Student: The target is a cytochrome c from a candidate division NC10 bacterium. Its site mixes greasy side chains with charged ones, across helices and loops. How does a binder cover the greasy parts without burying polar groups that have no partner? The starting point is a 94-residue minibinder.

Target: MSHAFAVRIGRPALAALVLTLGLGTWPSGVVAQAQAPWVAPESEKAKKNPTPSDKKTVEQGEKVAKINCVSCHGSKGKGDGPAAVALNPKPADWTSKRVQDMSDGEIFWKMTTGRGAMPAWRHLPENDRWAIVRYIRTLAGK

Starting binder: MEEIIKKALEKAKEFLGEEAFKKLKEIEEGKEADITYPGSLIDKKGKAYAIFFRYKDKNNKPVAFVINLRIPKNETPILALHNPLKGETHTEKL

Co-folded model of the target and the binder:
Amino acid sequence: MSHAFAVRIGRPALAALVLTLGLGTWPSGVVAQAQAPWVAPESEKAKKNPTPSDKKTVEQGEKVAKINCVSCHGSKGKGDGPAAVALNPKPADWTSKRVQDMSDGEIFWKMTTGRGAMPAWRHLPENDRWAIVRYIRTLAGK
Amino acid sequence: MEEIIKKALEKAKEFLGEEAFKKLKEIEEGKEADITYPGSLIDKKGKAYAIFFRYKDKNNKPVAFVINLRIPKNETPILALHNPLKGETHTEKL
Repeated sequence: MSHAFAVRIGRPALAALVLTLGLGTWPSGVVAQAQAPWVAPESEKAKKNPTPSDKKTVEQGEKVAKINCVSCHGSKGKGDGPAAVALNPKPADWTSKRVQDMSDGEIFWKMTTGRGAMPAWRHLPENDRWAIVRYIRTLAGK
Repeated sequence: MEEIIKKALEKAKEFLGEEAFKKLKEIEEGKEADITYPGSLIDKKGKAYAIFFRYKDKNNKPVAFVINLRIPKNETPILALHNPLKGETHTEKL
């Protein structure tokens, strides 16, 4: 019996070496090129917008978006701002069903944390970030 | 001008580096860049200034920055700096 045992002992060790060498040969910067999914945690998706659903709040959100967001997302939120041609992936189209189907919490989380070309906006006051979400809702299907 | 804007520019130089900061100063003087998008908002809550700019360096490679300065009426000013091509962000209270 076991001619097969001796050969197989050597094979598992060789496979382990290949896996470890593979890890050692990958440059850290190459991993940064592949974008992980930009998906909010469920607890963040569940957050409710604490701001009023009124004209004053929408106007505040528009004002803040005008200075911070429209260079990339465009004055109408279509992802077509003057900077968009330089960006990959292109800025999200706020008017789209895809964005409008996101919860308020997910939109807020993405704005807060940023990813790649989208800056983290955590430094904006929390109510201003929520007000931008109110403004984005007014752009549905436009 | 305002001391906060001067401080913000000095801090921005550290993030941008000398080449990009020199380009920002040239844009302020009216020189061309690939894309420049300045903005400001001044109201009863305070002041905010922003600029996105993009240019090609001497090696014809794209360089881009977002600079955002908030000066709330009754709070500490905040400077945010972002390189959208590298995904790098720095935020600092002034």

Tutor: We can take it mutant by mutant, comparing each with the current lead, the best design so far. All structures and binding effects here are computed estimates, which only experiments could confirm.

Student: The starting binder has no dependable pose, so its loop residue Pro84 has no known partner. Can you tell me whether P84M improves or worsens predicted binding?

Tutor: It improves it greatly, and this becomes the current lead. A defined complex appears, with Met84 against the target's Leu87 and Ala117. Methionine's long, flexible side chain probably reaches a nonpolar patch that proline cannot, though freeing the loop's backbone may also help.

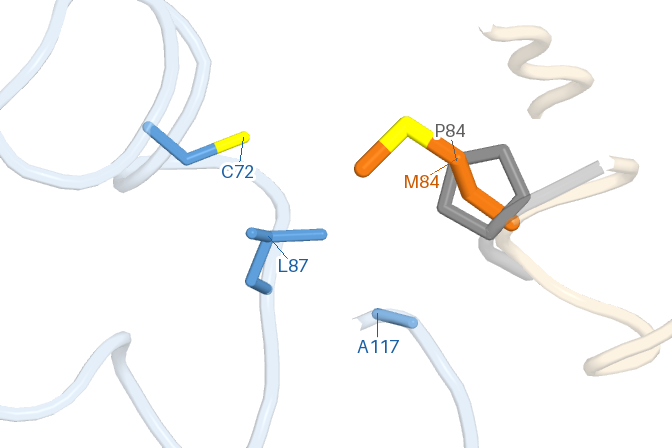
P84M near the target's Cys72, Leu87 and Ala117, with the old side chain gray, the new one orange and target residues blue. Only one of the repeated predictions is pictured each time, with dashes for its possible hydrogen bonds; a bond that most other predictions lack is treated as absent in the text.

Student: The binder's Ser40, in the first strand, grazes the target's Ile67. Would S40W disrupt binding?

Tutor: Yes, severe disruption is predicted, and no reliable pose remains. There may be too little room for an indole ring. Ser40 stays.

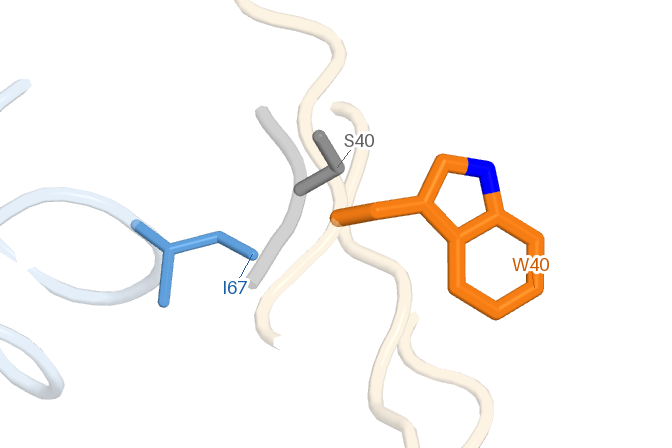
S40W beside the target's Ile67.

Student: The binder's loop residue Lys45 brushes the target's Gln60, and Phe52, in the second strand, rests on its Ala83. Does the K45R, F52M mutant hold on more tightly?

Tutor: Seemingly yes, by the prediction, so both mutations enter the current lead. Arg45 forms a salt bridge with the target's Asp128, and Met52 covers Ser71 as well as Ala83. The binder also shifts, so its Arg54 hydrogen-bonds to the target's Val85 backbone and its Thr91 meets the target's His123. Arginine suits a carboxylate and methionine adapts to uneven surfaces, but the credit can't be divided.

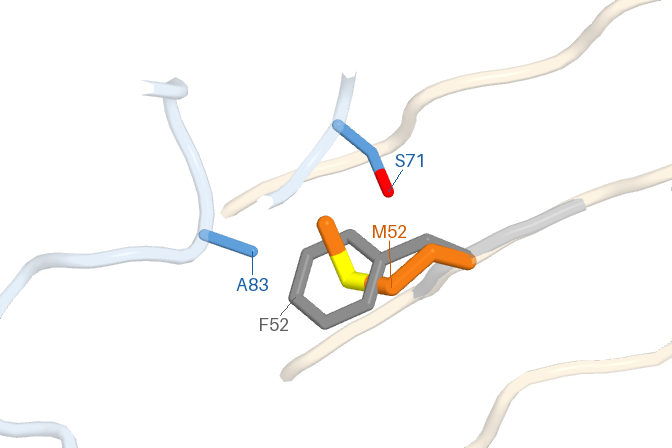
F52M with the target's Ser71 and Ala83, the old binder laid onto the new pose.

Student: The binder's Leu41, in the first strand, lies against the target's Lys63. Does L41R give better affinity than the current lead has?

Tutor: No, far poorer predicted affinity, with no trustworthy pose. Leucine can nestle against lysine's hydrocarbon stem, whereas arginine probably brings like charges together. We keep Leu41.

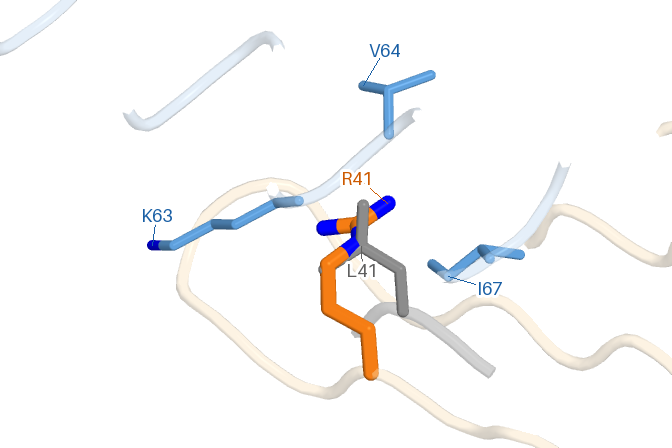
L41R near the target's Lys63, Val64 and Ile67.

Student: The binder's Arg45 pairs with Asp128. In its fourth strand, Leu81 has no steady partner, while His82 hydrogen-bonds to the backbone of the target's Gly116 and Ala117 and rests on Pro119. Tell me if R45L, L81N and H82R together compromise binding.

Tutor: Yes, modelled binding is badly compromised, and the mutant is dropped. It has no dependable pose. Leucine cannot form the salt bridge, and arginine may not fit where histidine did, but no single mutation can be blamed.

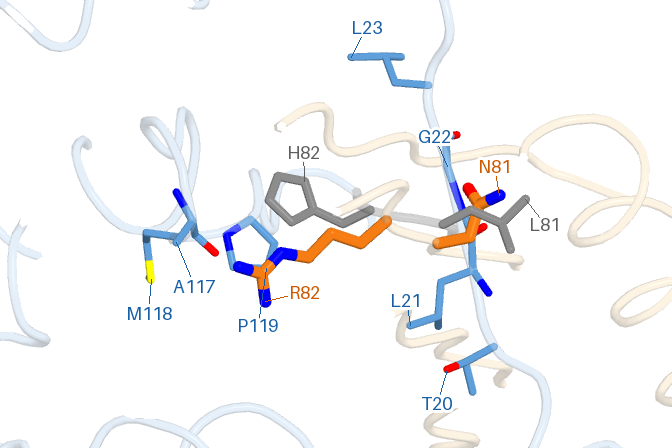
H82R and L81N laid onto the earlier pose, with the target's Thr20 to Leu23 and Ala117 to Pro119.

Student: The binder's Tyr37, in the first strand, covers the target's Val70, Ser71 and Pro82. Does Y37Q improve or worsen things?

Tutor: It worsens predicted binding, so Tyr37 stays. Gln37 keeps only Ser71, and the binder's Arg54 trades its hydrogen bond to Val85 for contact with Ala86 as the pose moves. A broad ring seems to cover valine and proline better than a slim polar chain.

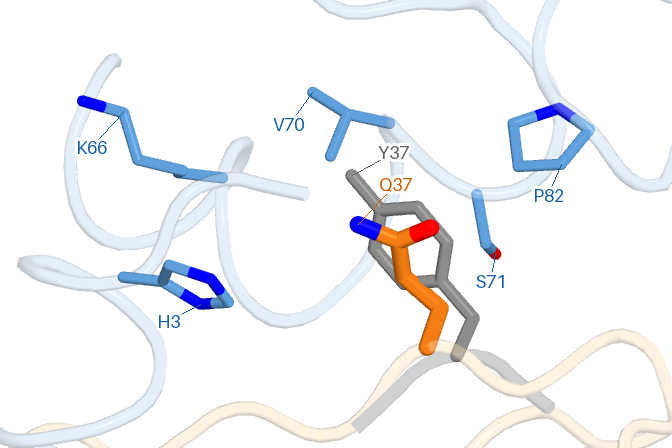
Y37Q among the target's Lys66, Val70, Ser71 and Pro82.

Student: Would R45Y, A48M and K86G disrupt binding? On the binder, Arg45 has its salt bridge, Ala48 just reaches the target's Ile67, and Lys86 has no regular partner.

Tutor: Yes, the predicted damage is large, and we take none of them. No convincing pose survives. Losing the charge pair is a plausible cause, though crowding at position 48 or a floppier loop at 86 could contribute.

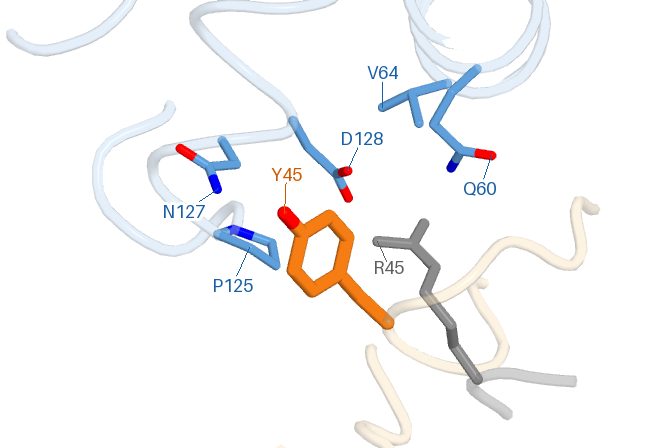
R45Y laid onto the earlier pose, near the target's Gln60, Val64 and Asp128.

Student: Back to the binder's Tyr37, over Val70, Ser71 and Pro82. Does the Y37R mutant grip more tightly?

Tutor: Seemingly not; its modelled grip loosens a great deal, and it is discarded. Arg37 reaches Ser71 and Pro82 but misses Val70. In the shifted pose, the binder's Asn68 gains the target's Trp121 and His123, while its Leu41 and Thr91 lose their partners. Both replacements suggest the ring matters, and a positive charge near the target's Lys66 may cost extra.

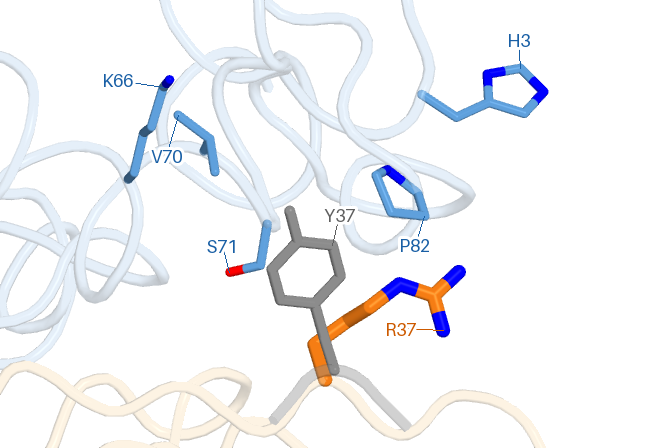
Y37R among the target's Lys66, Val70, Ser71 and Pro82.

Student: Ile27, in the binder's second helix, makes no lasting contact with the target. Does I27V give better affinity?

Tutor: No, poorer predicted affinity, so Ile27 remains. Valine makes no steady contact either, yet the pose moves. The binder's Ile35 leaves the target's Pro82, Arg54 loses its hydrogen bond, and Thr91 leaves His123. Altered packing inside the binder could be responsible, but the contacts don't show that.

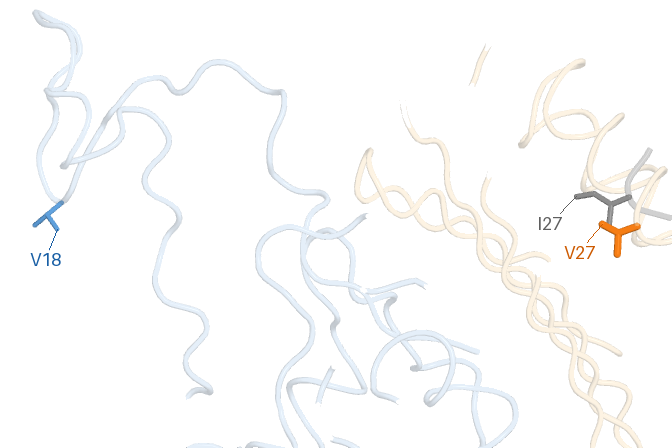
I27V with the target's Val18.

Student: The binder's Ala80, in the fourth strand, sits against the target's His123. Tell me if A80G compromises binding.

Tutor: Yes, in the prediction it does, and we keep alanine. Gly80 hardly reaches His123, although the binder's Asn68 picks up that residue and Trp121 after a shift. The methyl group probably fills a small gap, and glycine also tends to destabilize strands.

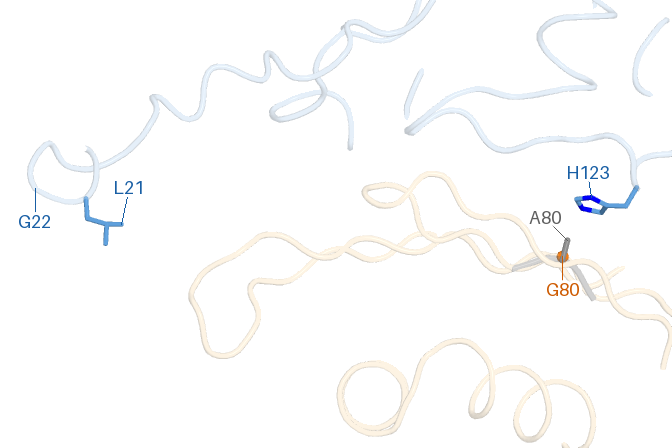
A80G near the target's Leu21, Gly22 and His123.

Student: The binder's Thr91, in the fifth strand, also touches His123. Is T91K expected to improve or worsen binding?

Tutor: To worsen it sharply, leaving no credible pose. A short, branched side chain suits a strand, and a long, charged one may not fit beside that histidine. Thr91 stays.

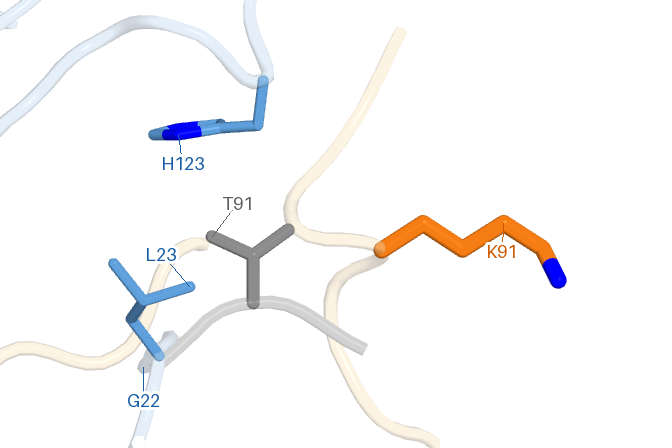
T91K laid onto the earlier pose, near the target's Gly22, Leu23 and His123.

Student: Neither Phe15, in the binder's first helix, nor its Leu81 touches the target steadily. Would F15M with L81W disrupt binding?

Tutor: Yes, heavily, according to the prediction, so both are left behind. Neither new residue finds a partner. The pose changes: the binder's Asn68 gains a hydrogen bond to His123, but Met52 leaves Ser71 and Arg54 loses its bond to Val85. The effect looks indirect, perhaps through the binder's own packing.

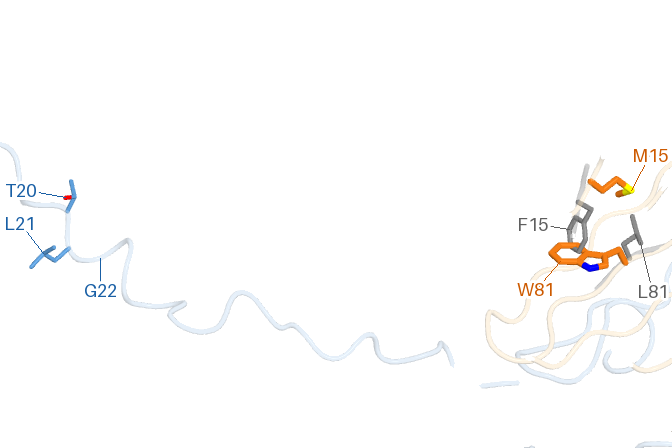
L81W and F15M, with the target's Thr20, Leu21 and Gly22.

Student: Does the R45Y, F53Y mutant hold on more tightly? The binder's Arg45 pairs with Asp128, and its Phe53 has no stable target contact.

Tutor: Seemingly not; the computed grip is far weaker, with no settled pose, and the current lead stands. Every mutant so far that removes Arg45 fares badly, which points to the salt bridge, but each carries other mutations too.

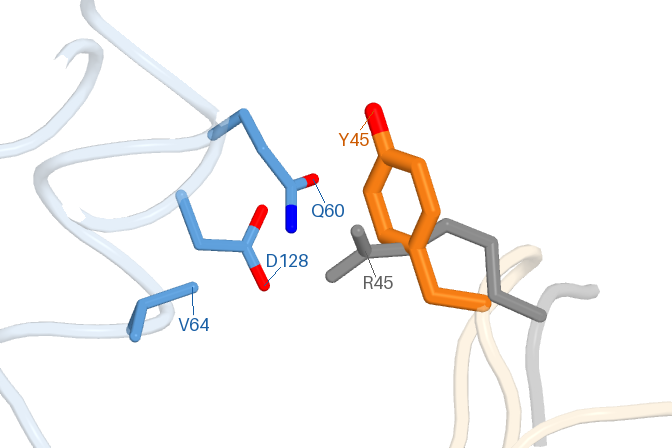
R45Y laid onto the earlier pose, with the target's Gln60, Val64 and Asp128.

Student: The binder's Ser40 skims the target's Ile67, while its Leu81 and His90 have no steady partners. Do S40N, L81I and H90I give better affinity?

Tutor: No, about equal predicted affinity, so the current lead is unchanged. Asn40 still only skims Ile67, and neither isoleucine engages the target. A shift brings the binder's Asn68 against Trp121. In this combination, at least, position 40 accepts a modest side chain, which fits the idea that tryptophan is too bulky.

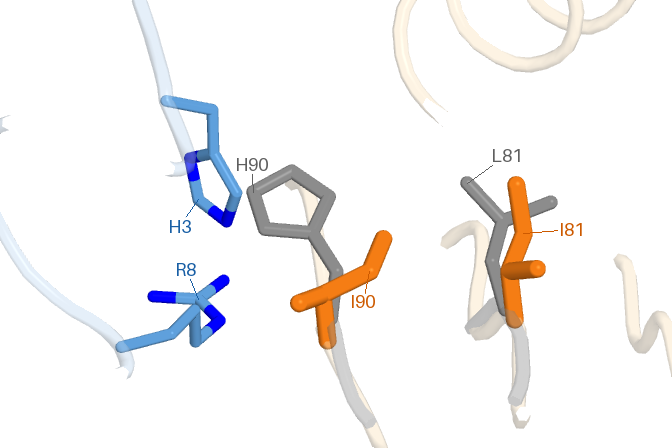
H90I and L81I with the target's His3 and Arg8, the old binder laid onto the new pose.

Student: The binder has its own Ile67, in the third strand, with no consistent target contact. Tell me if I67M compromises binding.

Tutor: Yes, modelled binding suffers, and isoleucine stays. Met67 finds no partner, and the binder's Ile35, Arg54 and Thr91 lose the same contacts as with I27V. A branched residue may support the strand better, though the contacts leave the cause open.

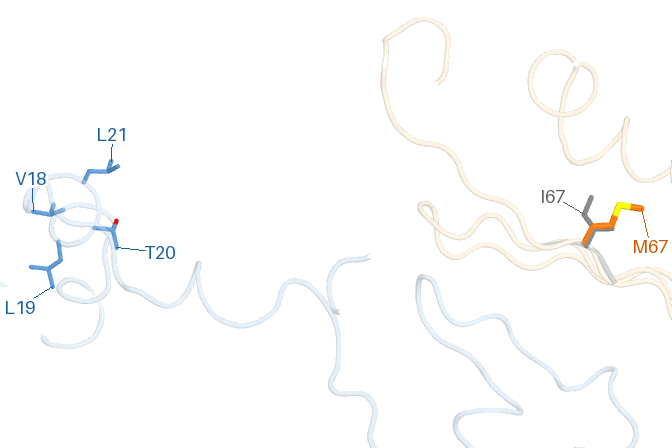
I67M near the target's Val18 to Leu21.

Student: The binder's Pro62, in that same strand, also lacks a steady partner. Does P62W improve or worsen binding?

Tutor: It improves predicted binding, giving a new current lead. Trp62 lies on the target's Val85 and Ala86, probably covering nonpolar surface that proline leaves bare. As the binder resettles, Met52 gains the target's Pro82, and Arg54 moves its hydrogen bond to the Pro82 backbone while leaning on Val85. The binder's Ile35 and Leu41 lose their contacts with Pro82 and Lys63.

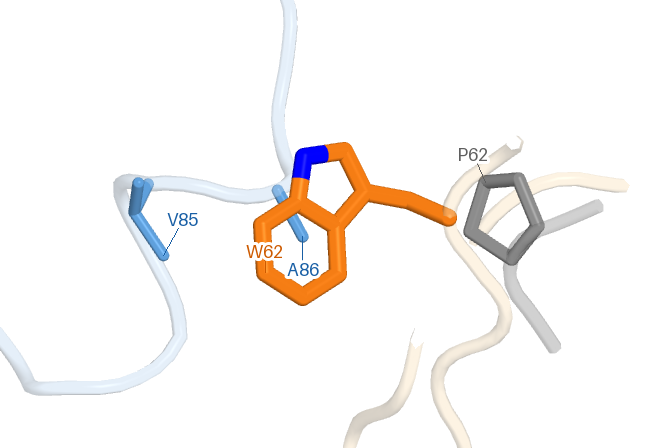
P62W beside the target's Val85 and Ala86.

Student: On the binder, Glu28 has no steady partner, Val66 grazes the target's Trp121, and Leu85 brushes its Ala86 and Leu87. Would E28L, V66I and L85I disrupt binding?

Tutor: No, they enhance it in the prediction, and all three are carried forward. Ile66 now packs against Trp121, and the binder's Leu41 regains Lys63. Leu28 has no steady contact, and Ile85 only brushes Ala86. Isoleucine's extra carbon at 66 is an appealing explanation, but no mutant isolates it.

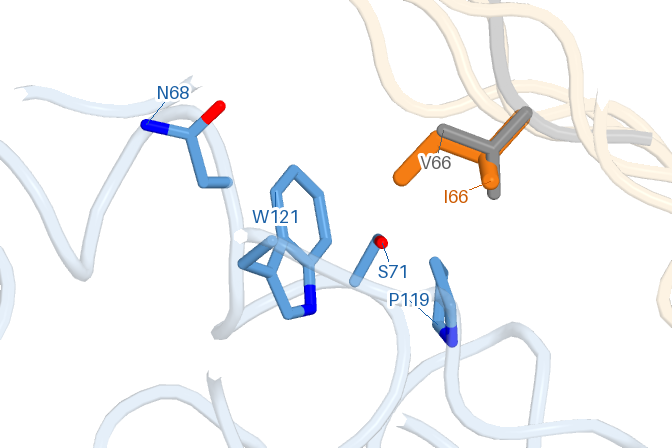
V66I near the target's Asn68, Ser71, Pro119 and Trp121.

Student: The binder's Trp62 rests on Val85 and Ala86. If W62P restores the proline, does that mutant hold on more tightly?

Tutor: Seemingly not; its predicted grip loosens, so Trp62 stays. Proline makes no steady contact. Although the binder's Ile66 gains Pro119, its Tyr37 loses Val70, and both Met52 and Arg54 let go of Pro82. The reversal supports the tryptophan's value and suggests it steadies neighboring contacts.

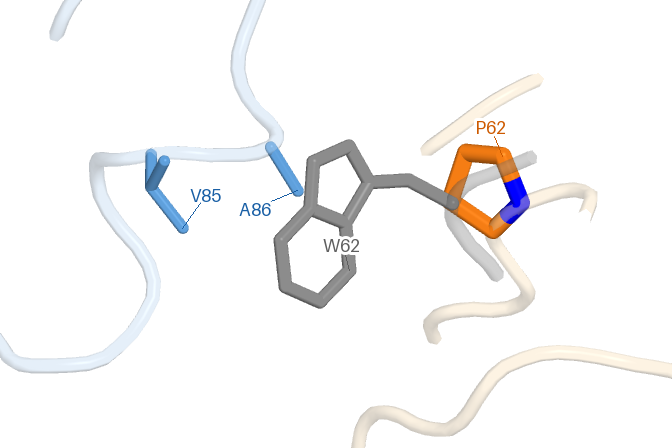
W62P beside the target's Val85 and Ala86.

Student: The binder's Arg45 still pairs with the target's Asp128. Does R45D give better affinity than the current lead has?

Tutor: No, much poorer predicted affinity, and it is rejected. Asp45 has no steady contact, and the binder's Arg70 loses its hydrogen bond to the target's His123 backbone. This mutant isolates position 45, and the likely reason is that a short, negative side chain replaces attraction to Asp128 with repulsion.

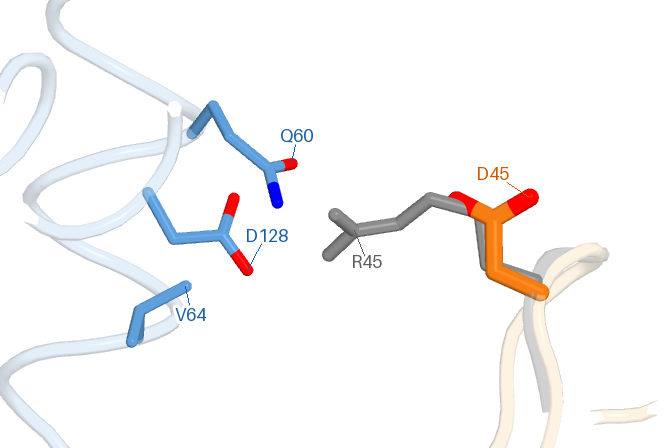
R45D near the target's Gln60, Val64 and Asp128.

Student: Which design comes out best overall?

Tutor: The one carrying P84M, K45R, F52M, P62W, E28L, V66I and L85I. It has a confidently modelled interface and is predicted to bind far better than the start.

Final binder: MEEIIKKALEKAKEFLGEEAFKKLKEILEGKEADITYPGSLIDKRGKAYAIMFRYKDKNNKWVAFIINLRIPKNETPILALHNMIKGETHTEKL

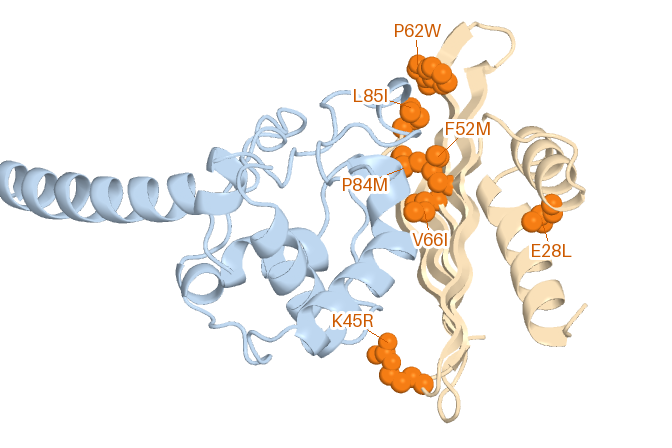
The whole final complex, with the target pale blue, the binder pale orange and side chains that differ from the start as orange spheres.

Student: So what does this target want from a binder?

Tutor: The predictions favor broad nonpolar coverage with a few well-placed polar partners. That means aromatic rings at binder positions 37, over the target's Val70, Ser71 and Pro82, and 62, over Val85 and Ala86. It also means aliphatic side chains: Leu41 on the target's Lys63, Val64 and Ile67, Met52 on Ser71, Pro82 and Ala83, Ile66 on Trp121, and Met84 on Ala117. The binder's small Ala50 and Ala80 fit against the target's Ile67 and His123.

Among polar contacts, the best supported is the binder's Arg45 with the target's Asp128. The binder's Arg54, Arg70 and His82 hydrogen-bond to the target's backbone, and its Asn68 to the target's Asn68, though no mutant tests these individually.

The predictions argue against an acid at binder position 45, arginine at 37 or 41, glutamine at 37, lysine at 91, great bulk at 40 and glycine at 80. They also favor keeping the binder's Ile27 and Ile67, since even conservative mutations without steady target contacts can move the whole pose.